Designing a minibinder against a bacterial restriction endonuclease subunit S

The surface covered by the binder ran along the target's C-terminal helices and onto a neighboring strand, with exposed hydrophobic side chains bordered by charged ones. The target was the S subunit of a bacterial restriction endonuclease, or possibly one domain of it.

Target sequence: MLRAGKAIRRSEISPSRTSVYHFPAFGGNGIRGFVKESSNPGKTVLIGRQGALCGNVNWASEEFYATEHAIVATPSDEVNVRWAFHMLKKMDLHQFATKSAQPGLSVNRLNSVPIPIPPLEEQQRIVNILDKFDALVNDLTSGLPAEIEARRKQYEYYRDQLLTFKELSA

Starting binder sequence: MSWWFALLEAMLEILRDLFEEARKEGRPISEKTREDFEEAQRMVKSLMEDPPSFGKWRWFFADGRPPSR

In silico complex, binder last:
């Protein structure tokens, strides 16, 4: 299920995290600031709905607030939430945004994009490998020179090809 | 799907290259990171020995609706 969050007044958003303004608030381009009350539990996939970077896919590991410019993806019981994250992230959803000075992402366009849904056990086995790989790449490339960044790009290319499953879609 | 597993092996090889580059530059690599890589190799081996049922996968729209046939 894809559902946009709820509007909140700018005066209720702190630019920095405090004990009172504790929960990240997600907007159209990831975290916009921090608020007093959460709207959703963690372990959730978010898609930027509007703005120059709409279609960006984010992961909320902790409790958060979704603004009206963030789409919360809540998959069915047959879909692992990390599987959904990887599939949506790979798709480069910005390509489905309107081309204008203020781009917007159509929910109908998102709902027309097919995603492979293996049995849940197979989703979990693949997710475990990918999450481990991503963590290792991030650990090994943190703060590194351009040569290492080229290898990160090569890794991301192979990961995107892996998640396309071209033989199955033919 | 031999090409799919070839992509997995290519990703493992990139990880090996990154470890070697970190070692050559004298950058510390935690014991946890090394253990995670060994576990990742075992996970890939296990997946290759008991492959997913790729041909039986179904495709759904992002909202969870099944595709029209």
């Amino acid at each position: 299920m894809l559902r946009a969050g709820k509007a909140i007044r700018r005066s209720e958003i702190s630019p920095s995290r405090t004990s009172v303004y504790h929960f990240p608030a997600f907007g159209g381009n990831g975290i916009r600031g921090f608020v007093k009350e959460s709207s959703n539990p963690g372990k959730t996939v978010l898609i930027g709905r509007q703005g120059a970077l709409c279609g960006n896919v984010n992961w909320a590991s902790e409790e958060f607030y979704a603004t009206e410019h963030a789409i919360v993806a809540t998959p069915s019981d047959e879909v692992n939430v990390r599987w959904a994250f990887h599939m949506l992230k790979k798709m480069d959803l910005h390509q489905f945004a309107t081309k204008s000075a203020q781009p917007g992402l159509s929910v109908n366009r998102l709902n027309s994009v097919p995603i492979p849904i293996p049995p849940l056990e197979e989703q979990q086995r693949i997710v475990n490998i990918l999450d481990k790989f991503d963590a290792l790449v991030n650990d090994l490339t943190s703060g590194l020179p351009a040569e290492i960044e080229a290898r990160r790009k090569q890794y991301e290319y192979y990961r995107d090809q892996l998640l396309t499953f071209k033989e199955l879609s033919a | 799907m031999s090409w799919w597993f070839a992509l997995l092996e290519a990703m493992l090889e990139i990880l090996r290259d990154l470890f070697e580059e970190a070692r050559k530059e004298g950058r510390p690599i935690s014991e946890k990171t090394r253990e995670d890589f060994e576990e990742a190799q075992r996970m890939v081996k296990s997946l290759m020995e008991d492959p997913p049922s790729f041909g039986k996968w179904r495709w759904f729209f992002a909202d969870g609706r099944p595709p029209s046939r």

The 69-residue binder laid two helices across this surface and paired a short strand with target I115 and I117. All structures and outcomes here were computed, not measured. Each round's substitutions were made in the binder and compared with the baseline, the best design up to that point.

Round 1. With W4->F, L7->E, W57->F and A62->L, predicted affinity was higher, and this design became the baseline. In the first helix, binder F4 kept its packing on target I126, L162 and F165 but lost a hydrogen bond, while E7 gave up target Y158. In the loops, binder F57 made fewer contacts than tryptophan had, and L62 traded a backbone hydrogen bond for packing on target L2, L88 and L110. Filling that leucine patch plausibly helped, although no substitution was tested alone.

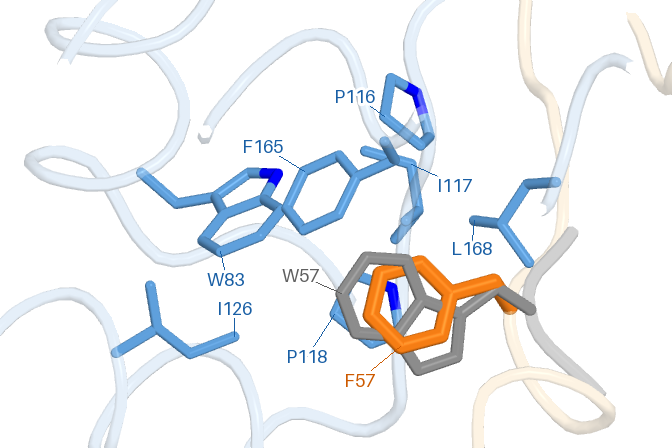
W57->F near target W83, P118, F165 and L168, with the old side chain gray, the new one orange and target residues blue. Throughout, dashed lines are the polar contacts of just the one model drawn; some don't hold up in repeat predictions, and the text doesn't count them.

Round 2. F60->I, in the binder's strand, was expected to enhance affinity and was carried forward. Like phenylalanine, isoleucine paired its backbone with target I115 and packed on I117. Binder F57 and R58 now also packed on target I117, so a compact, beta-branched residue may have let the strands fit more closely.

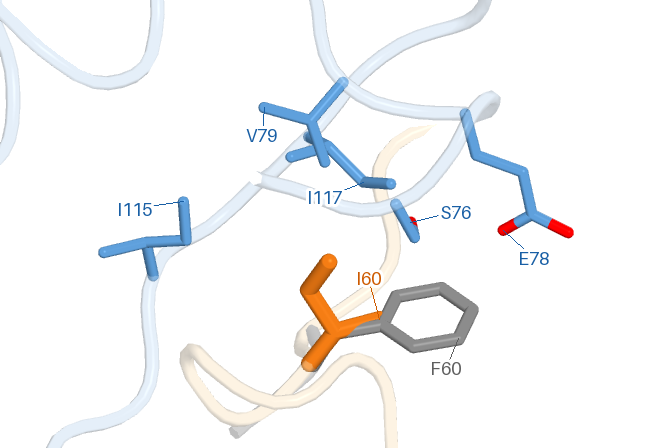
F60->I beside target V79, I115 and I117.

Round 3. Together, D36->Q, R58->L and L62->F gave a poorer predicted binder, which was set aside. In the second helix, binder Q36 offered target K132 a hydrogen bond in place of a salt bridge. Binder L58 kept the strand pairing but lost the salt bridge to target E78, while F62 exchanged target L110 for M91 and a backbone bond to M1. Removing two charge pairs was a plausible cost.

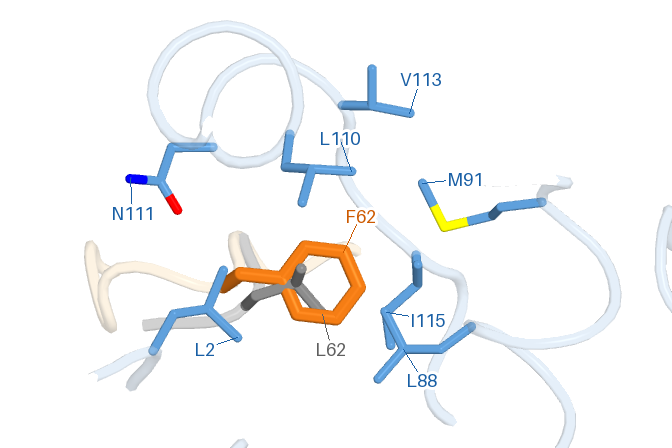
L62->F among target L2, L88, M91 and I115.

Round 4. F37->L, V44->K and L62->F left predicted affinity about the same, and the baseline stood. Binder L37 still packed on target L136, but K44 only grazed I129, where valine had covered both I129 and F133. Binder F62 again sat on target L2, L88 and I115. Its tolerance here suggested that the other substitutions explained round 3, although compensating effects remained possible.

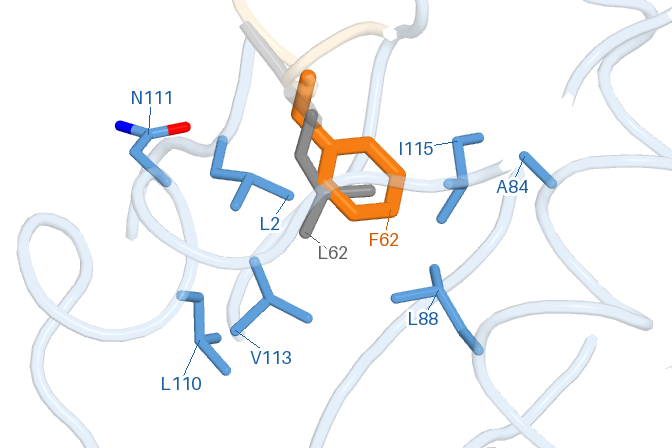
L62->F with target L2, L88, L110 and I115.

Round 5. I14->T made no appreciable difference to predicted affinity and was not kept. In the binder's first helix, isoleucine had packed on target Q154, Y155 and Y158, whereas the smaller, polar threonine reached only Y155. The lost contacts apparently contributed little.

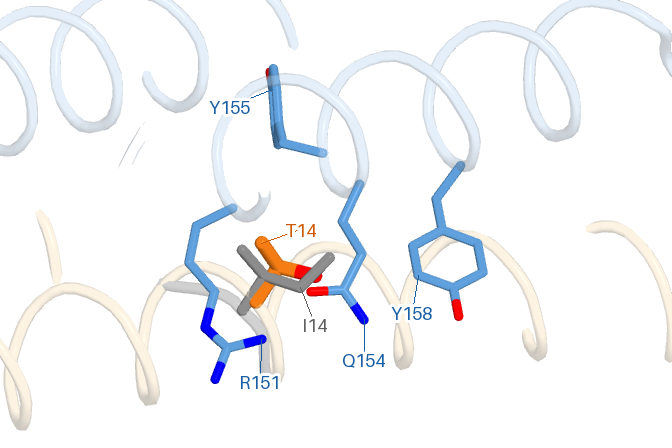
I14->T facing target Q154, Y155 and Y158.

Round 6. D63->K was predicted to destabilize the complex and was dropped. In the loop after the binder's strand, aspartate had rested on target N111, while lysine merely brushed M1, L2 and N111. Farther away, binder F4 lost a backbone hydrogen bond to target E167. Whether the reversed charge or the poorer fit mattered was unclear.

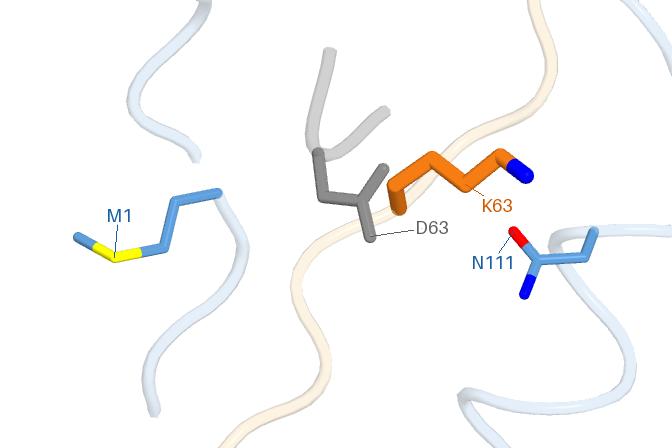
D63->K near target M1 and N111.

Round 7. The design carrying G64->L ranked lower and was discarded. This binder loop glycine had scarcely touched target S76, whereas leucine packed on L2 and L110 and made a backbone hydrogen bond to N111. However, the binder lost contacts with target K166 and E167 elsewhere. The added bulk may have shifted the pose, offsetting the local gains.

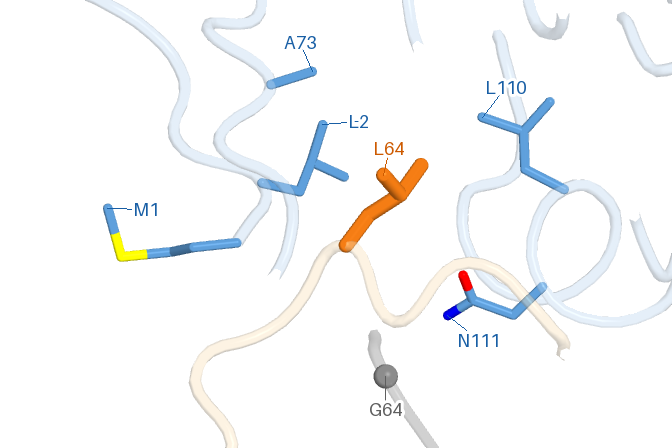
G64->L near target L2, L110 and N111, with the old binder overlaid on the new pose.

Round 8. A10->N, I29->V, F61->Y and G64->P ranked about level with the baseline, which was retained. Binder N10 and V29 kept their predecessors' contacts with target Y158 and L140, respectively. Binder Y61 lost target N111 but still lay along S112, V113 and P114, and P64 made no lasting contact. Tolerance of proline suggested that glycine's flexibility was not essential at position 64.

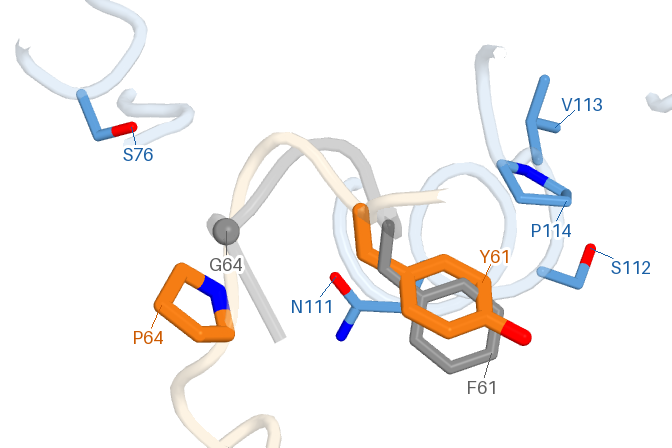
F61->Y and G64->P near target S76 and N111 through P114.

Round 9. Predicted affinity was far lower with L12->Y, L15->Y and R65->I, and none was kept. In the first helix, binder Y12 loosened leucine's contact with target F133, and Y15 kept F133 and L136 but lost V137. In the tail, binder I65 lost arginine's glancing contact with target N111. Large rings with polar hydroxyls probably fitted poorly on the hydrophobic stripe formed by F133, L136 and V137.

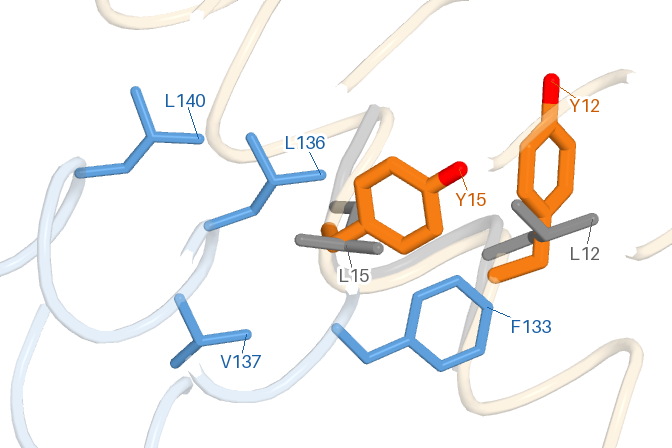
L15->Y and L12->Y opposite target F133, L136 and V137.

Round 10. E25->R, P52->V and S53->D were predicted to stabilize the complex, and all three entered the baseline. At the end of the binder's first helix, R25 formed a salt bridge with target E147, where glutamate had made no stable contact. In the loop, binder V52 skimmed target E122 and I126 as proline had, and D53, like serine, had no persistent partner. The new charge pair was the likeliest explanation, though it was not isolated, and binder D17 lost its salt bridge to target R151.

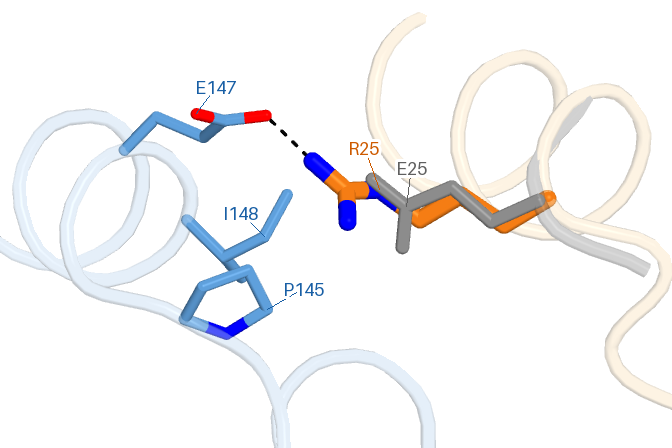
E25->R near target P145, E147 and I148.

Round 11. F57->I was expected to reduce affinity, so phenylalanine stayed. In the baseline, this binder loop residue spanned target W83, P116, I117, P118, F165 and L168. Isoleucine lost W83 and L168, suggesting that this broad pocket needed the reach of an aromatic ring.

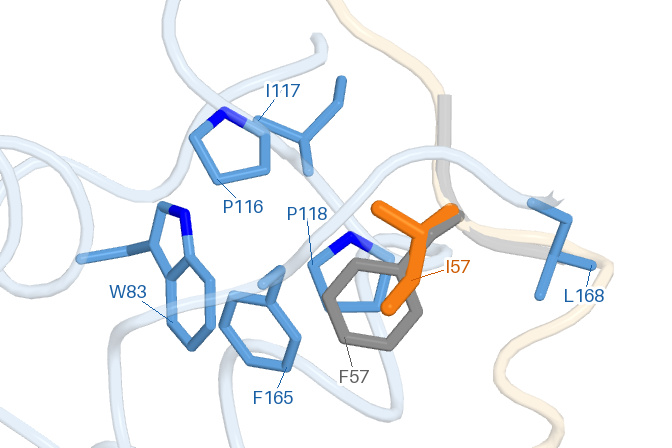
F57->I among target W83, P116, P118, F165 and L168.

Round 12. F4->Y, L15->W and I29->T produced a far poorer predicted binder and were rejected. Of phenylalanine's partners, binder Y4 kept only target L162, while T29 remained as marginal to target L140 as isoleucine had been. Binder W15 added target L140 and Y155 to leucine's contacts, but touching more need not mean fitting better. Both designs with an aromatic at position 15 had now fared much worse, hinting at crowding, although each carried other substitutions.

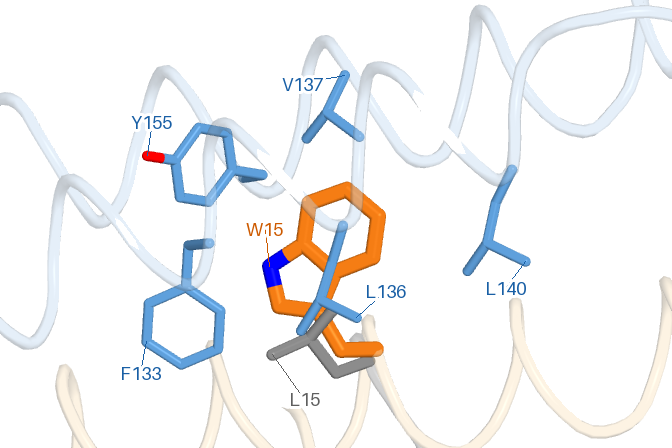
L15->W against target F133, L136, V137, L140 and Y155.

Round 13. L18->M lowered predicted affinity and was not adopted. In the binder's first helix, leucine had nestled among target V137, L140, T141, I148 and R151. Methionine lost I148, and binder S2 and W3 lost hydrogen bonds to distant target E167. A branched side chain seemed to fill this hollow better than a flexible, linear one.

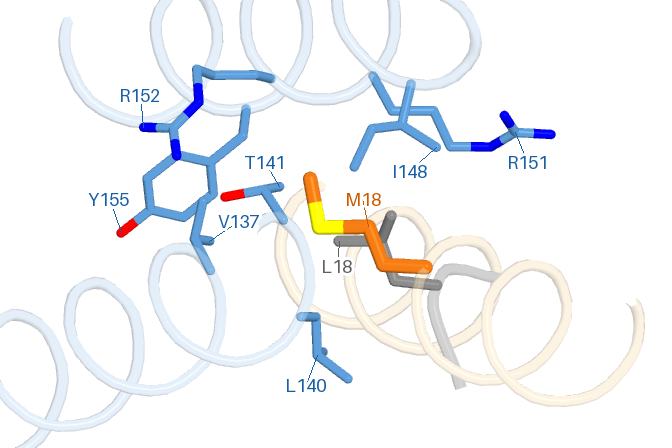
L18->M among target V137, L140, T141, I148 and R151.

Round 14. The combination F4->N, E7->N and L12->W ranked lower, leaving the baseline unchanged. Small, polar binder N4 hardly reached target L162 and lost I126 and F165 altogether. Binder N7 lost the salt bridge that glutamate had by then formed with target K166, while W12 packed on target F133 as leucine had. Uncovering the hydrophobic patch at position 4 was a likely cost.

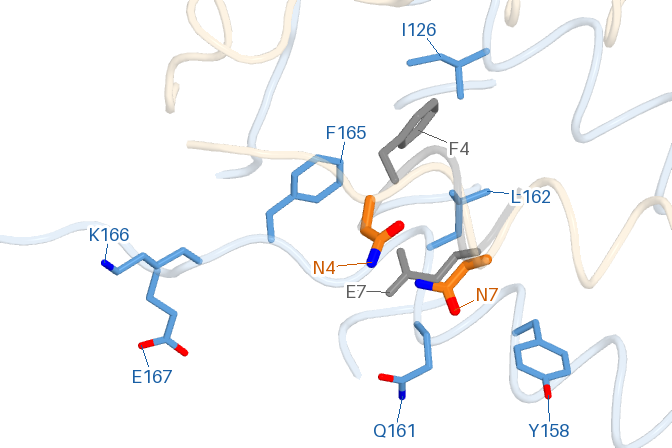
E7->N and F4->N near target I126, L162, F165 and K166.

Round 15. E7->I, D50->N, R58->E and R65->K were expected to reduce affinity greatly and were abandoned. Binder I7 gained packing on target Y158, but positions 7, 50 and 58 lost their salt bridges to target K166, R125 and E78, respectively. Binder K65 also lost arginine's hydrogen bond to the target N111 backbone. The combined loss of polar partners probably outweighed the added packing.

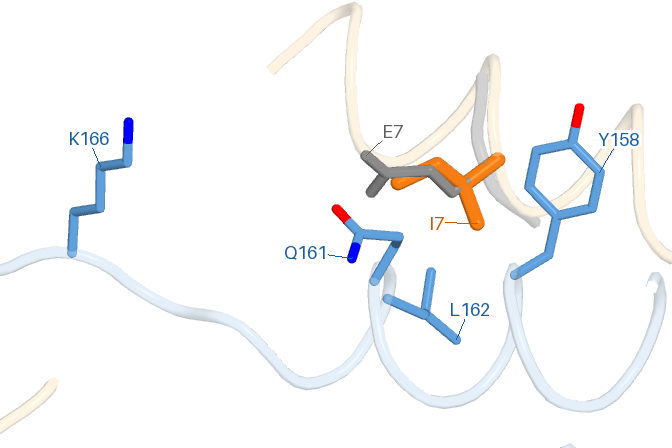
E7->I beside target Y158, Q161, L162 and K166.

Round 16. With F19->Y, predicted affinity was lower, and the baseline was kept. Both rings packed on target L140 from the binder's first helix, so local contacts did not explain the result. The hydroxyl may have been awkward in a nonpolar setting, and distant contacts with target K166 and E167 were also lost.

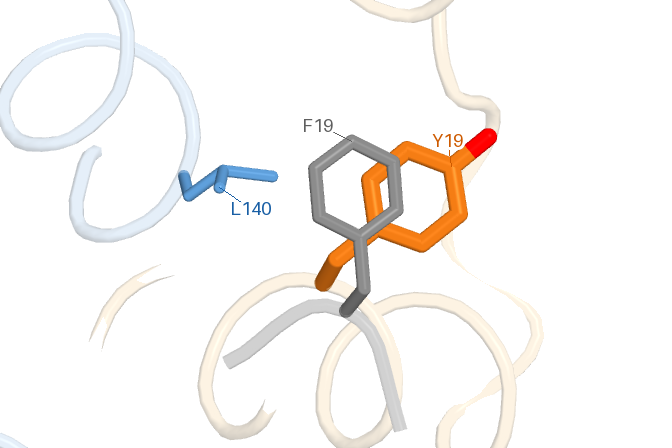
F19->Y beside target L140.

The best design was the one from round 10, carrying W4->F, L7->E, E25->R, P52->V, S53->D, W57->F, F60->I and A62->L. It was a far better predicted binder than the starting design, and its interface was modelled with confidence.

Final binder sequence: MSWFFAELEAMLEILRDLFEEARKRGRPISEKTREDFEEAQRMVKSLMEDPVDFGKFRWIFLDGRPPSR

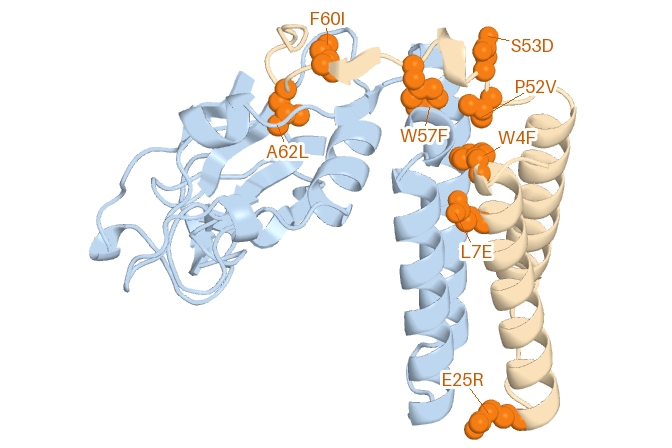
The final complex, with the target pale blue, the binder pale orange and side chains that differed from the start as orange spheres.

Overall, the predictions favored well-fitted hydrophobic side chains along the target's helices: binder F4 on target I126, L162 and F165, and binder L15, L18 and F19 along the stripe from target F133 to I148. Around the strand, they favored an aromatic at binder position 57, isoleucine at 60 and a large nonpolar residue at 62. At the rim, the preferred design paired binder E7, R25, D36, D50 and R58 with target K166, E147, K132, R125 and E78, respectively, although these pairs were never tested singly.

The predictions argued against methionine at binder position 18, tyrosine at 19, isoleucine at 57, lysine at 63 and leucine at 64. Less directly, they disfavored aromatics at 15, polar groups at 4 and removing several salt bridges at once.